# A nanobody against a fibronectin type III domain-containing protein

A tryptophan, flanked by tyrosines, marks one edge of the site examined here, on a fibronectin type III domain-containing protein from Chitinophagaceae. Nearby strands carry methionine, leucine and isoleucine among polar and acidic neighbours. All structures and binding effects described here are computational predictions, not measurements.

Target sequence: MKALILLTGIALFTSGFISNEFDRSSTAVEKKAKPSNQHFNYFRAHRMANDASLNWSVGNPMDAASFMILFSYDSQYWYEVETIPATGASVYKYRDVTCQPGTTHYKIVAIQKDLSTVESTVEVVKIVKRG

Starting nanobody: EVQLVESGGGTVQPGGSLRLSCEVSGTFPAIIYSGWDRQAPGKQRELVATILTGGSTLYADSVKGRFAISRDKDKNTVYLEMNNLKPEDTAVYYCDVMELGGPGGDYVRSWGQGTQVTVSS

Computed backbone of the complex, before any changes:
């Protein structure tokens, strides 16, 4: 039996001092990070055997800190494939060997050194079994 | 939506050390960065440390060389090692996360309820 809740319950949260109520309000929606001078020249994705080949280019390569590669099945909820560091190059290539048969949506988020973000367009890759 | 659970706060003497932990749970969205803010009584909330998912870190000048942020991707946990603590480090420390995972790809920032750090003799 973990009595941590009991000992904290009366002293800490029943001290339920007015301040504890403020601590519970902890989520905000931010439509976009601060503006960025970065842009994608292109983002392309295509099938390569059972994998997805991803290629992109950015206009201000020295401003980037990293690139997050994201996938989705519905373009609403996005999940990380991988995050790779920026190298100062303007052109990048990545092969997603983890994609499943079916339709996968991809986008890249460029995370800038100043913490601003820029998103690529969405690209769609369809992988089917071959008979 | 993520849930953030902070731990590791407490009271220490000047020069002491603490390790804060922030376990991120729930649906695992694309996290852009995570980190720690703090707020002392009567002062504005300030950034302490941030770690990008690519591993790059940022620190407030007042903590550079004394604090270290890290992330364990397998445990979805963000750590703040705090060394050589000073009375001015006394504050409530909040874990925060910036995610891309809301409907329509909205950016969502979440933070925990905070953990108290007190540095006093």
């Amino acid at each position: 039996m973990k009595a941590l809740i009991l000992l904290t319950g009366i002293a800490l949260f029943t001290s339920g001092f007015i301040s504890n109520e403020f601590d519970r309000s902890s989520t905000a929606v931010e439509k976009k990070a601060k503006p960025s001078n970065q842009h994608f020249n292109y983002f392309r994705a295509h099938r390569m055997a059972n994998d997805a080949s991803l290629n992109w280019s950015v206009g201000n390569p020295m401003d980037a800190a990293s690139f997050m590669i994201l996938f989705s099945y519905d373009s609403q909820y996005w999940y990380e494939v991988e995050t790779i560091p920026a190298t100062g190059a303007s052109v990048y290539k990545y092969r997603d060997v983890t994609c499943q048969p079916g339709t996968t949506h991809y986008k890249i988020v460029a995370i800038q050194k100043d913490l601003s973000t820029v998103e690529s367009t969405v690209e769609v890759v369809k992988i089917v079994k071959r008979g | 939506e993520v849930q953030l659970v902070e731990s590791g706060g407490g009271t220490v003497q000047p020069g002491g050390s603490l390790r804060l932990s922030c376990e991120v749970s729930g649906t695992f969205p694309a996290i852009i960065y995570s980190g720690w803010d703090r707020q002392a009584p009567g002062k504005q909330r300030e950034l302490v440390a941030t770690i990008l998912t690519g591993g790059s870190t940022l620190y407030a000048d007042s903590v550079k060389g004394r604090f270290a942020i890290s992330r364990d991707k397998d445990k979805n946990t963000v750590y703040l090692e705090m060394n050589n603590l000073k009375p001015e480090d006394t504050a409530v420390y909040y874990c925060d996360v910036m995610e891309l995972g809301g409907p329509g790809g909205d950016y969502v920032r979440s933070w925990g309820q905070g953990t108290q750090v007190t540095v006093s003799s």

Residues are numbered sequentially along each chain, not by an antibody convention. Each round edits the working design, the best so far, and is judged against it. The starting nanobody has no reliable modelled position on the target.

## Round 1: G54L, L58Y, Y107M

G54L and L58Y enlarge side chains in the binder's CDR2, while Y107M swaps a CDR3 ring for a flexible chain. None of the original residues has an established contact. Together, the edits hurt predicted binding. The nanobody remains unplaced, so no contact explains the loss, and the edits are dropped.

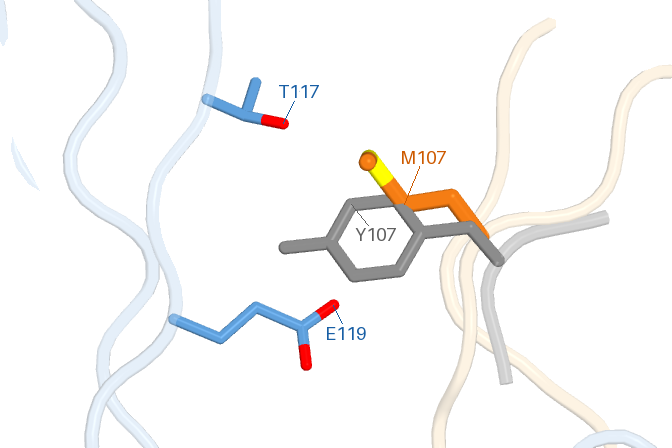
Y107M near target Thr117 and Glu119, with the old binder laid onto the new pose, the old side chain gray, the new one orange and target residues blue. In every panel, a dashed line is a polar contact in that particular model; the text follows the consensus of the predictions, so the two can differ.

## Round 2: P29I, G54T, L100K

P29I removes a rigid proline from CDR1, G54T restricts a flexible CDR2 position, and L100K puts a charge in CDR3, all at positions without known partners. Upon these edits, the complex is predicted to form less readily. No dependable pose emerges, and the starting sequence stays.

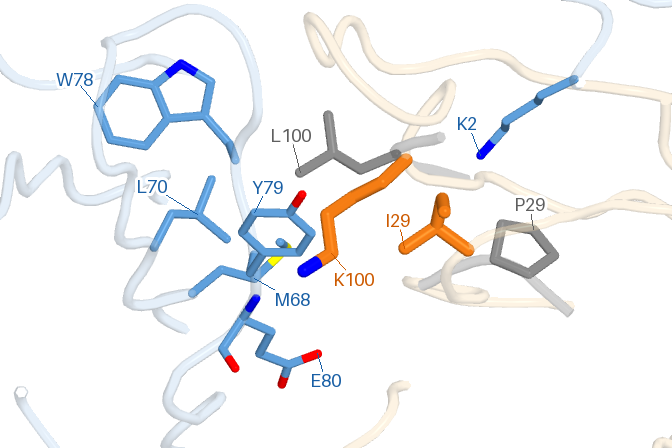
L100K and P29I with target Met68, Leu70, Trp78 and Glu80, the old binder laid onto the new pose.

## Round 3: L100D

L100D replaces the binder's hydrophobic Leu100, whose contacts are undefined, with a short acidic residue. Introducing it lowers computed binding. Aspartate is costly to remove from water, but with docking still uncertain, that explanation is only a possibility. Leucine stays.

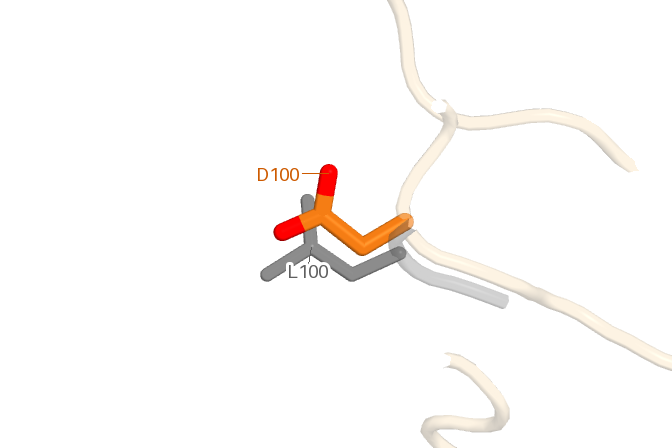
L100D, the old binder laid onto the new pose, with no target residue close enough to draw.

## Round 4: G102L, P103Y

G102L and P103Y put large side chains on adjacent CDR3 positions, neither with an assigned partner. For this pair, predicted binding is lower. The model again settles on no interface, and the two effects cannot be separated. Neither edit is kept.

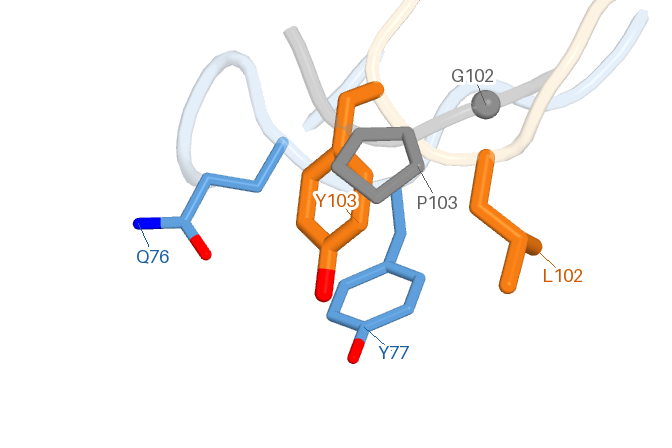
G102L and P103Y beside target Gln76 and Tyr77.

## Round 5: L100K

L100K now comes alone, giving the still unplaced Leu100 a positive charge. Predicted affinity, with the working design as reference, decreases. There is no trustworthy pose to inspect, but both charges have now fared worse than leucine, suggesting a preference for a nonpolar side chain. The edit is discarded.

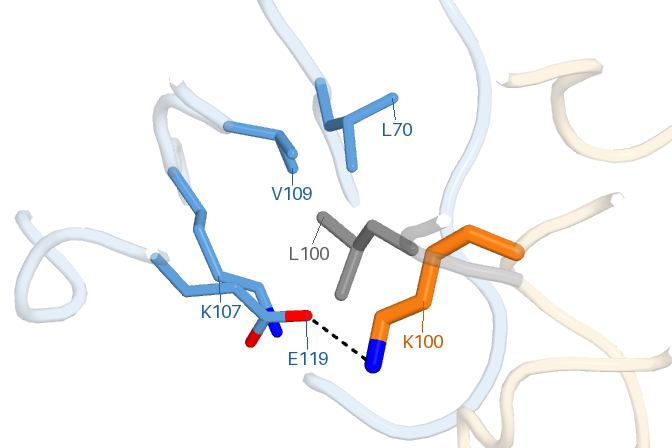
L100K with target Leu70, Lys107, Val109 and Glu119.

## Round 6: F28Y, T53P, L58R, G104I

F28Y adds a hydroxyl in CDR1, T53P and L58R bring rigidity and charge to CDR2, and G104I adds bulk in CDR3. The old residues have no defined contacts. The combination hurts modelled binding and is dropped. With the pose unresolved, no single edit can be blamed.

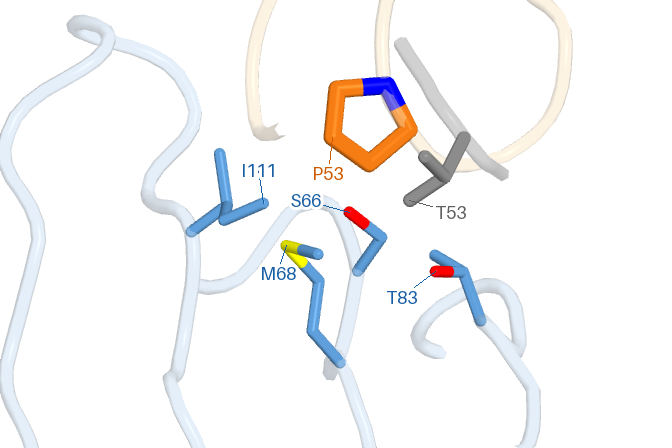
T53P with target Ser66, Met68, Thr83 and Ile111.

## Round 7: Y107F

Y107F removes only the hydroxyl from the binder's Tyr107, which has no established partner. Upon this edit, the modelled complex forms less readily. The hydroxyl may be useful, although the uncertain docking cannot show how. Tyrosine is retained.

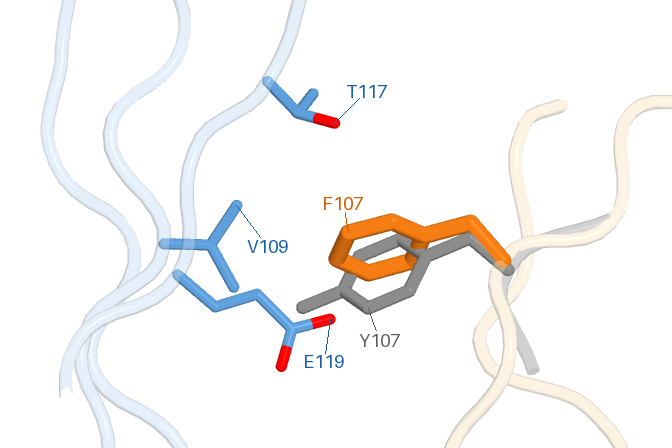
Y107F near target Val109, Thr117 and Glu119, the old binder laid onto the new pose.

## Round 8: M98R, V108M, S110Q

M98R introduces a charge at one end of CDR3, while V108M and S110Q lengthen side chains at the other. No contacts are known for these positions. Introducing the three lowers predicted binding. No firm pose explains why, and the starting sequence remains the working design.

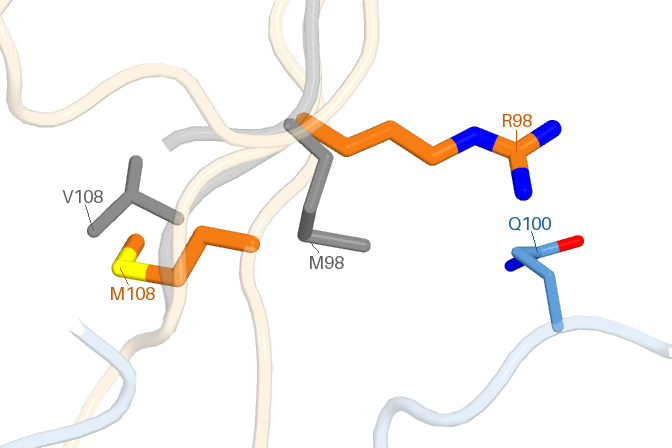
V108M and M98R with target Gln100, the old binder laid onto the new pose.

## Round 9: T53S

T53S takes a methyl group from Thr53 in CDR2, a residue so far without a defined contact. For this edit, predicted binding is much higher.

The nanobody now docks convincingly, and its Ser53 forms a hydrogen bond with target Thr83. Serine keeps the hydroxyl without threonine's branching, so it plausibly fits against the strand with less crowding. The gain belongs to this edit alone, and T53S is carried forward.

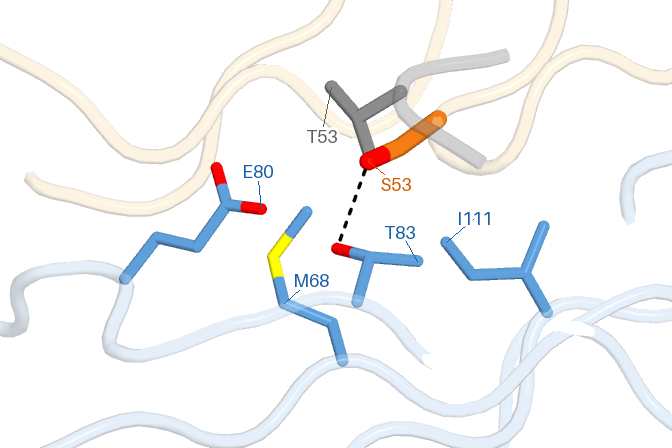
T53S with target Met68, Glu80, Thr83 and Ile111.

## Round 10: A30S, T57I, L58I, D106G

A30S alters a CDR1 alanine that grazes target Met68, Leu70 and Trp78. T57I changes a residue with no persistent contact, and L58I one that rests on target Leu115. D106G removes a side chain that lies against target Val29 and forms a salt bridge with Lys31. Predicted affinity decreases sharply.

The pose shifts. Binder Ser30 bonds to the backbone of target Glu80, Ser53 also bonds to Glu80, and Leu100 reaches Leu70. However, Ile58 only brushes target Lys113 and Leu115, Ile57 and Gly106 hold nothing, and Tyr107 loses its hydrogen bond to target Thr117. The lost salt bridge and looser packing may outweigh the new bonds. All four edits are dropped.

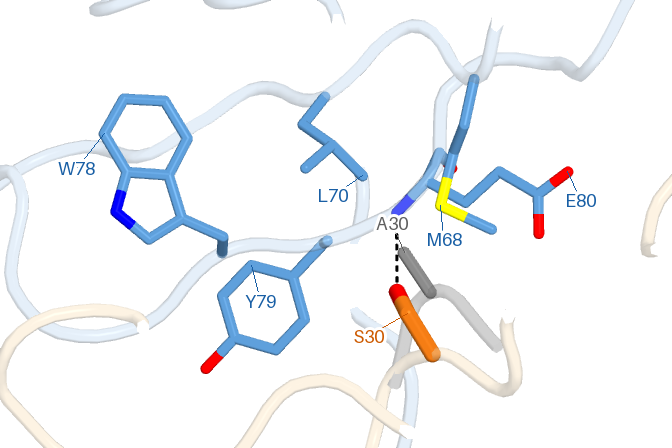
A30S with target Met68, Leu70, Trp78, Tyr79 and Glu80.

## Round 11: L52F, G104P

L52F enlarges a CDR2 residue lying against target Ile111 and Leu115, and G104P stiffens a CDR3 position with no lasting contact. The pair helps predicted binding and is adopted.

Phe52 keeps both partners and extends to target Ala65 and Ser66, while Pro104 stays free. As the binder shifts, its Leu47 meets target Asp114 and Leu115, and Ser53 trades Thr83 for Glu80. Binder Leu58 leaves Leu115, and Tyr107 loses a backbone bond to target Glu30. Fuller coverage of the nonpolar patch is a plausible cause, though proline may contribute.

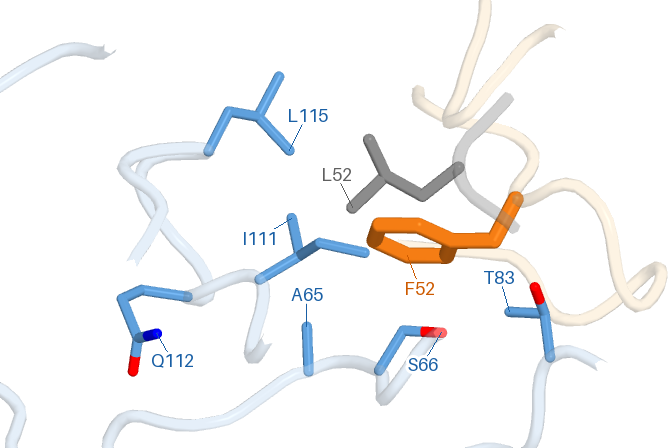
L52F with target Ala65, Ser66, Ile111 and Leu115.

## Round 12: I32L, Y33A, F52I, L58I

I32L and Y33A alter CDR1, where Ile32 touches target Met68 and Ile111, and Tyr33 touches Ile111 and Leu115. F52I shrinks the residue spanning target Ala65, Ser66, Ile111 and Leu115, and L58I reshapes one now against Lys113. Upon these edits, the complex is predicted to form less readily.

Leu32 keeps its partners and Ile52 loses only Ser66, but Ala33 and Ile58 scarcely reach the target. In the shifted pose, binder Ser53 exchanges Glu80 for Ser66 and Thr83, and Leu47 disengages. Thinner packing around target Leu115 probably costs more than those bonds return. The working design is unchanged.

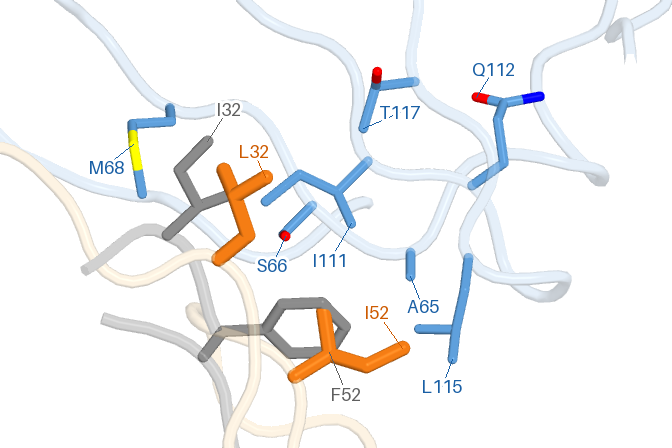
F52I and I32L with target Ala65, Ser66, Met68, Ile111 and Leu115.

## Round 13: A30G, F52I, Y107I

A30G trims an alanine currently without steady contact, and F52I again removes the ring over target Ile111 and Leu115. Y107I replaces a tyrosine that lies on target Ala33 and Val109, hydrogen-bonds to Glu119 and pairs with the backbone of Lys31. Introducing the set lowers predicted binding.

Gly30 skims target Met68 and Glu80, and Ile52 and Ser53 behave much as in the previous round. The pose moves: binder Ile32 trades Met68 for Thr117, and Leu47 lets go. Ile107 packs and pairs backbones with target Glu30 but has no hydroxyl for Glu119, a possible cause consistent with the earlier methionine and phenylalanine variants. Nothing is kept.

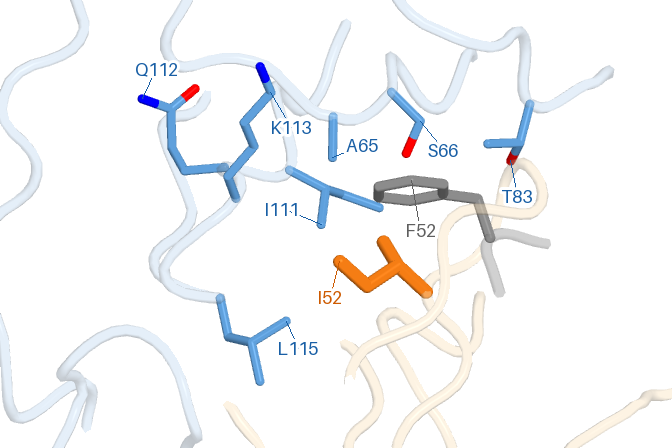
F52I with target Ala65, Ser66, Thr83, Ile111 and Leu115.

## Round 14: F52I, G101R, P103Y

F52I revisits the same nonpolar patch, alongside G101R, at a CDR3 position without stable contact, and P103Y, where proline just reaches target Gln76. Predicted affinity is higher for this combination, and all three edits are carried forward.

Tyr103 settles against target Gln76, while Arg101 finds no steady partner. Ile52 covers target Ala65, Ile111 and Leu115. With the shift in pose, binder Ala30 meets Met68, Leu47 disengages, and Ser53 leaves Glu80 to bond with Thr83 and, through a backbone bond, Ser66. F52I and P103Y have both appeared in losing sets, so their value may depend on the accompanying residues.

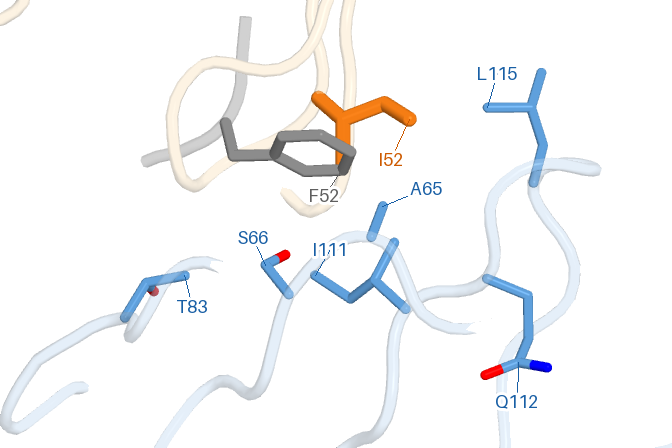
F52I with target Ala65, Ser66, Thr83, Ile111 and Gln112.

## Round 15: P29A, L58I, R101G, P104G

P29A replaces a proline lightly touching target Tyr77, Trp78 and Glu80, and L58I alters a residue back on Leu115. R101G and P104G restore glycines at positions without steady contacts. Modelled affinity, relative to the working design, increases, and the set is adopted.

Ile58 holds target Leu115, Ala29 grazes Trp78 and Glu80, and Ala30 gains Glu80. Gly101 stays free, but the pose adjusts so that binder Gly102 and Gly104 form backbone-to-backbone hydrogen bonds with target Trp78 and Gln76, respectively. Proline lacks an amide hydrogen and restricts the chain, so glycine may let CDR3 align with this loop, though no edit is isolated.

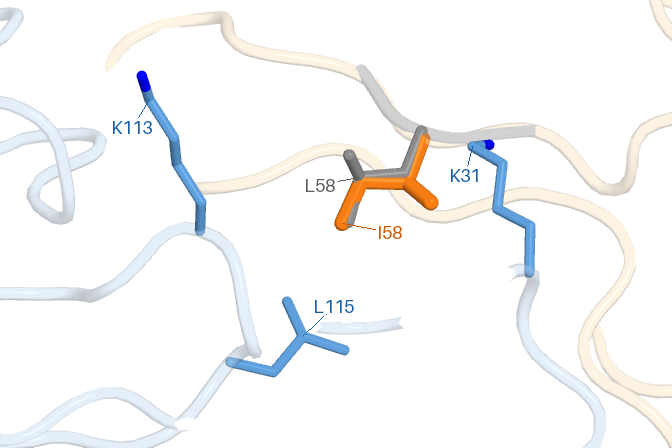
L58I with target Lys31, Lys113 and Leu115, the old binder laid onto the new pose.

## Round 16: G102L

G102L adds a side chain to the glycine whose backbone bonds with target Trp78. It leaves predicted binding about the same. Leu102 preserves that bond and lies against target Tyr77 and Tyr79. The added packing may be offset by lost backbone freedom, but the contacts do not settle this. Glycine stays.

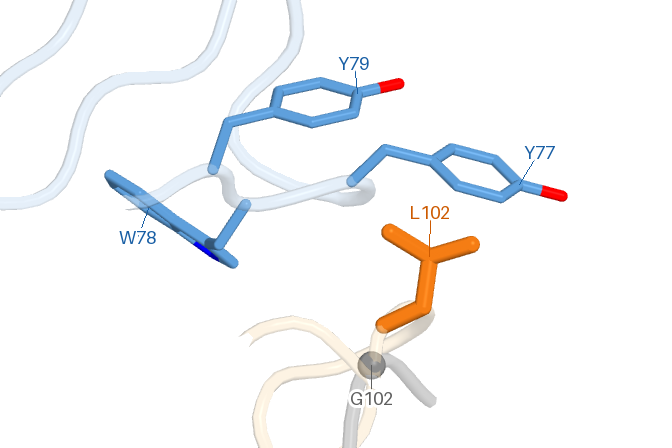
G102L with target Tyr77, Trp78 and Tyr79.

## Round 17: Y33L

Y33L replaces the CDR1 aromatic ring resting on target Leu115 with a smaller aliphatic group. Upon this edit, the complex is predicted to form far less readily, and tyrosine is retained.

Leu33 still touches Leu115, but the binder shifts and its Gly102 loses the backbone bond to target Trp78. Tyrosine may act as a brace that orients the whole nanobody, which also fits the poorer result of the set containing Y33A.

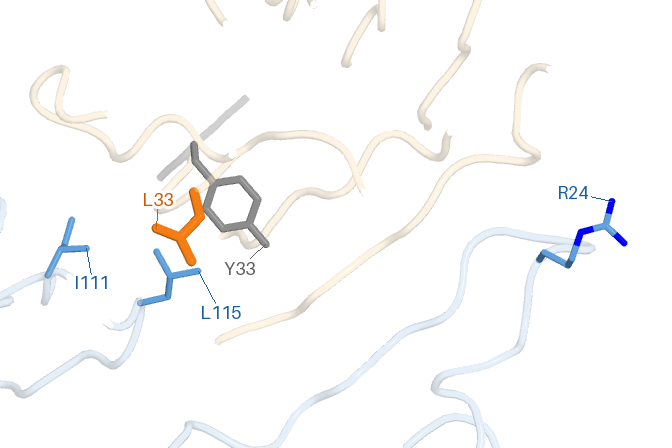
Y33L with target Arg24, Ile111 and Leu115.

## The final design

The best design is that of round 15, carrying P29A, L52I, T53S, L58I and P103Y. It has a well-defined modelled interface and far better predicted binding than the start.

Final nanobody: EVQLVESGGGTVQPGGSLRLSCEVSGTFAAIIYSGWDRQAPGKQRELVATIISGGSTIYADSVKGRFAISRDKDKNTVYLEMNNLKPEDTAVYYCDVMELGGYGGDYVRSWGQGTQVTVSS

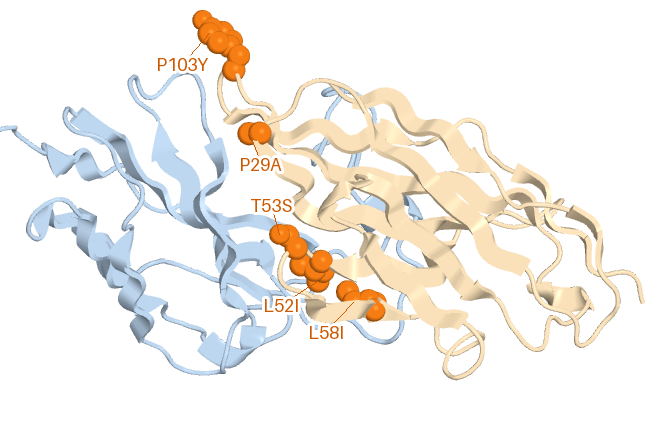
The final complex, with the target pale blue, the binder pale orange and side chains that differ from the start as orange spheres.

## What this target wants

The predictions favor nonpolar cover over the target's Met68, Ile111 and Leu115. Binder Ala30 and Ile32 lie on Met68, Ile32 and Ile52 on Ile111, and Tyr33, Thr50, Ile52 and Ile58 gather around Leu115. Position 33 appears to need its large ring, while position 52 accommodates several bulky hydrophobic residues.

Beside this patch, the models favor a small, unbranched hydroxyl residue at binder position 53, bonding to target Ser66 and Thr83. Framework Lys73 adds a salt bridge with target Glu80, although no round tests it.

In CDR3, they favor Leu100 on target Leu70, a backbone able to pair with Gln76 and Trp78 through positions 104 and 102, and Tyr103 against Gln76 and Tyr77. Binder Tyr107 lies across target Val109, Thr117 and Glu119 and hydrogen-bonds to the last.

The predictions disfavor threonine at binder position 53, leucine at 33 and, on evidence from before docking became reliable, a charge at 100 or loss of the hydroxyl at 107. Extra bulk at 102 brings no predicted gain, despite touching more of the target.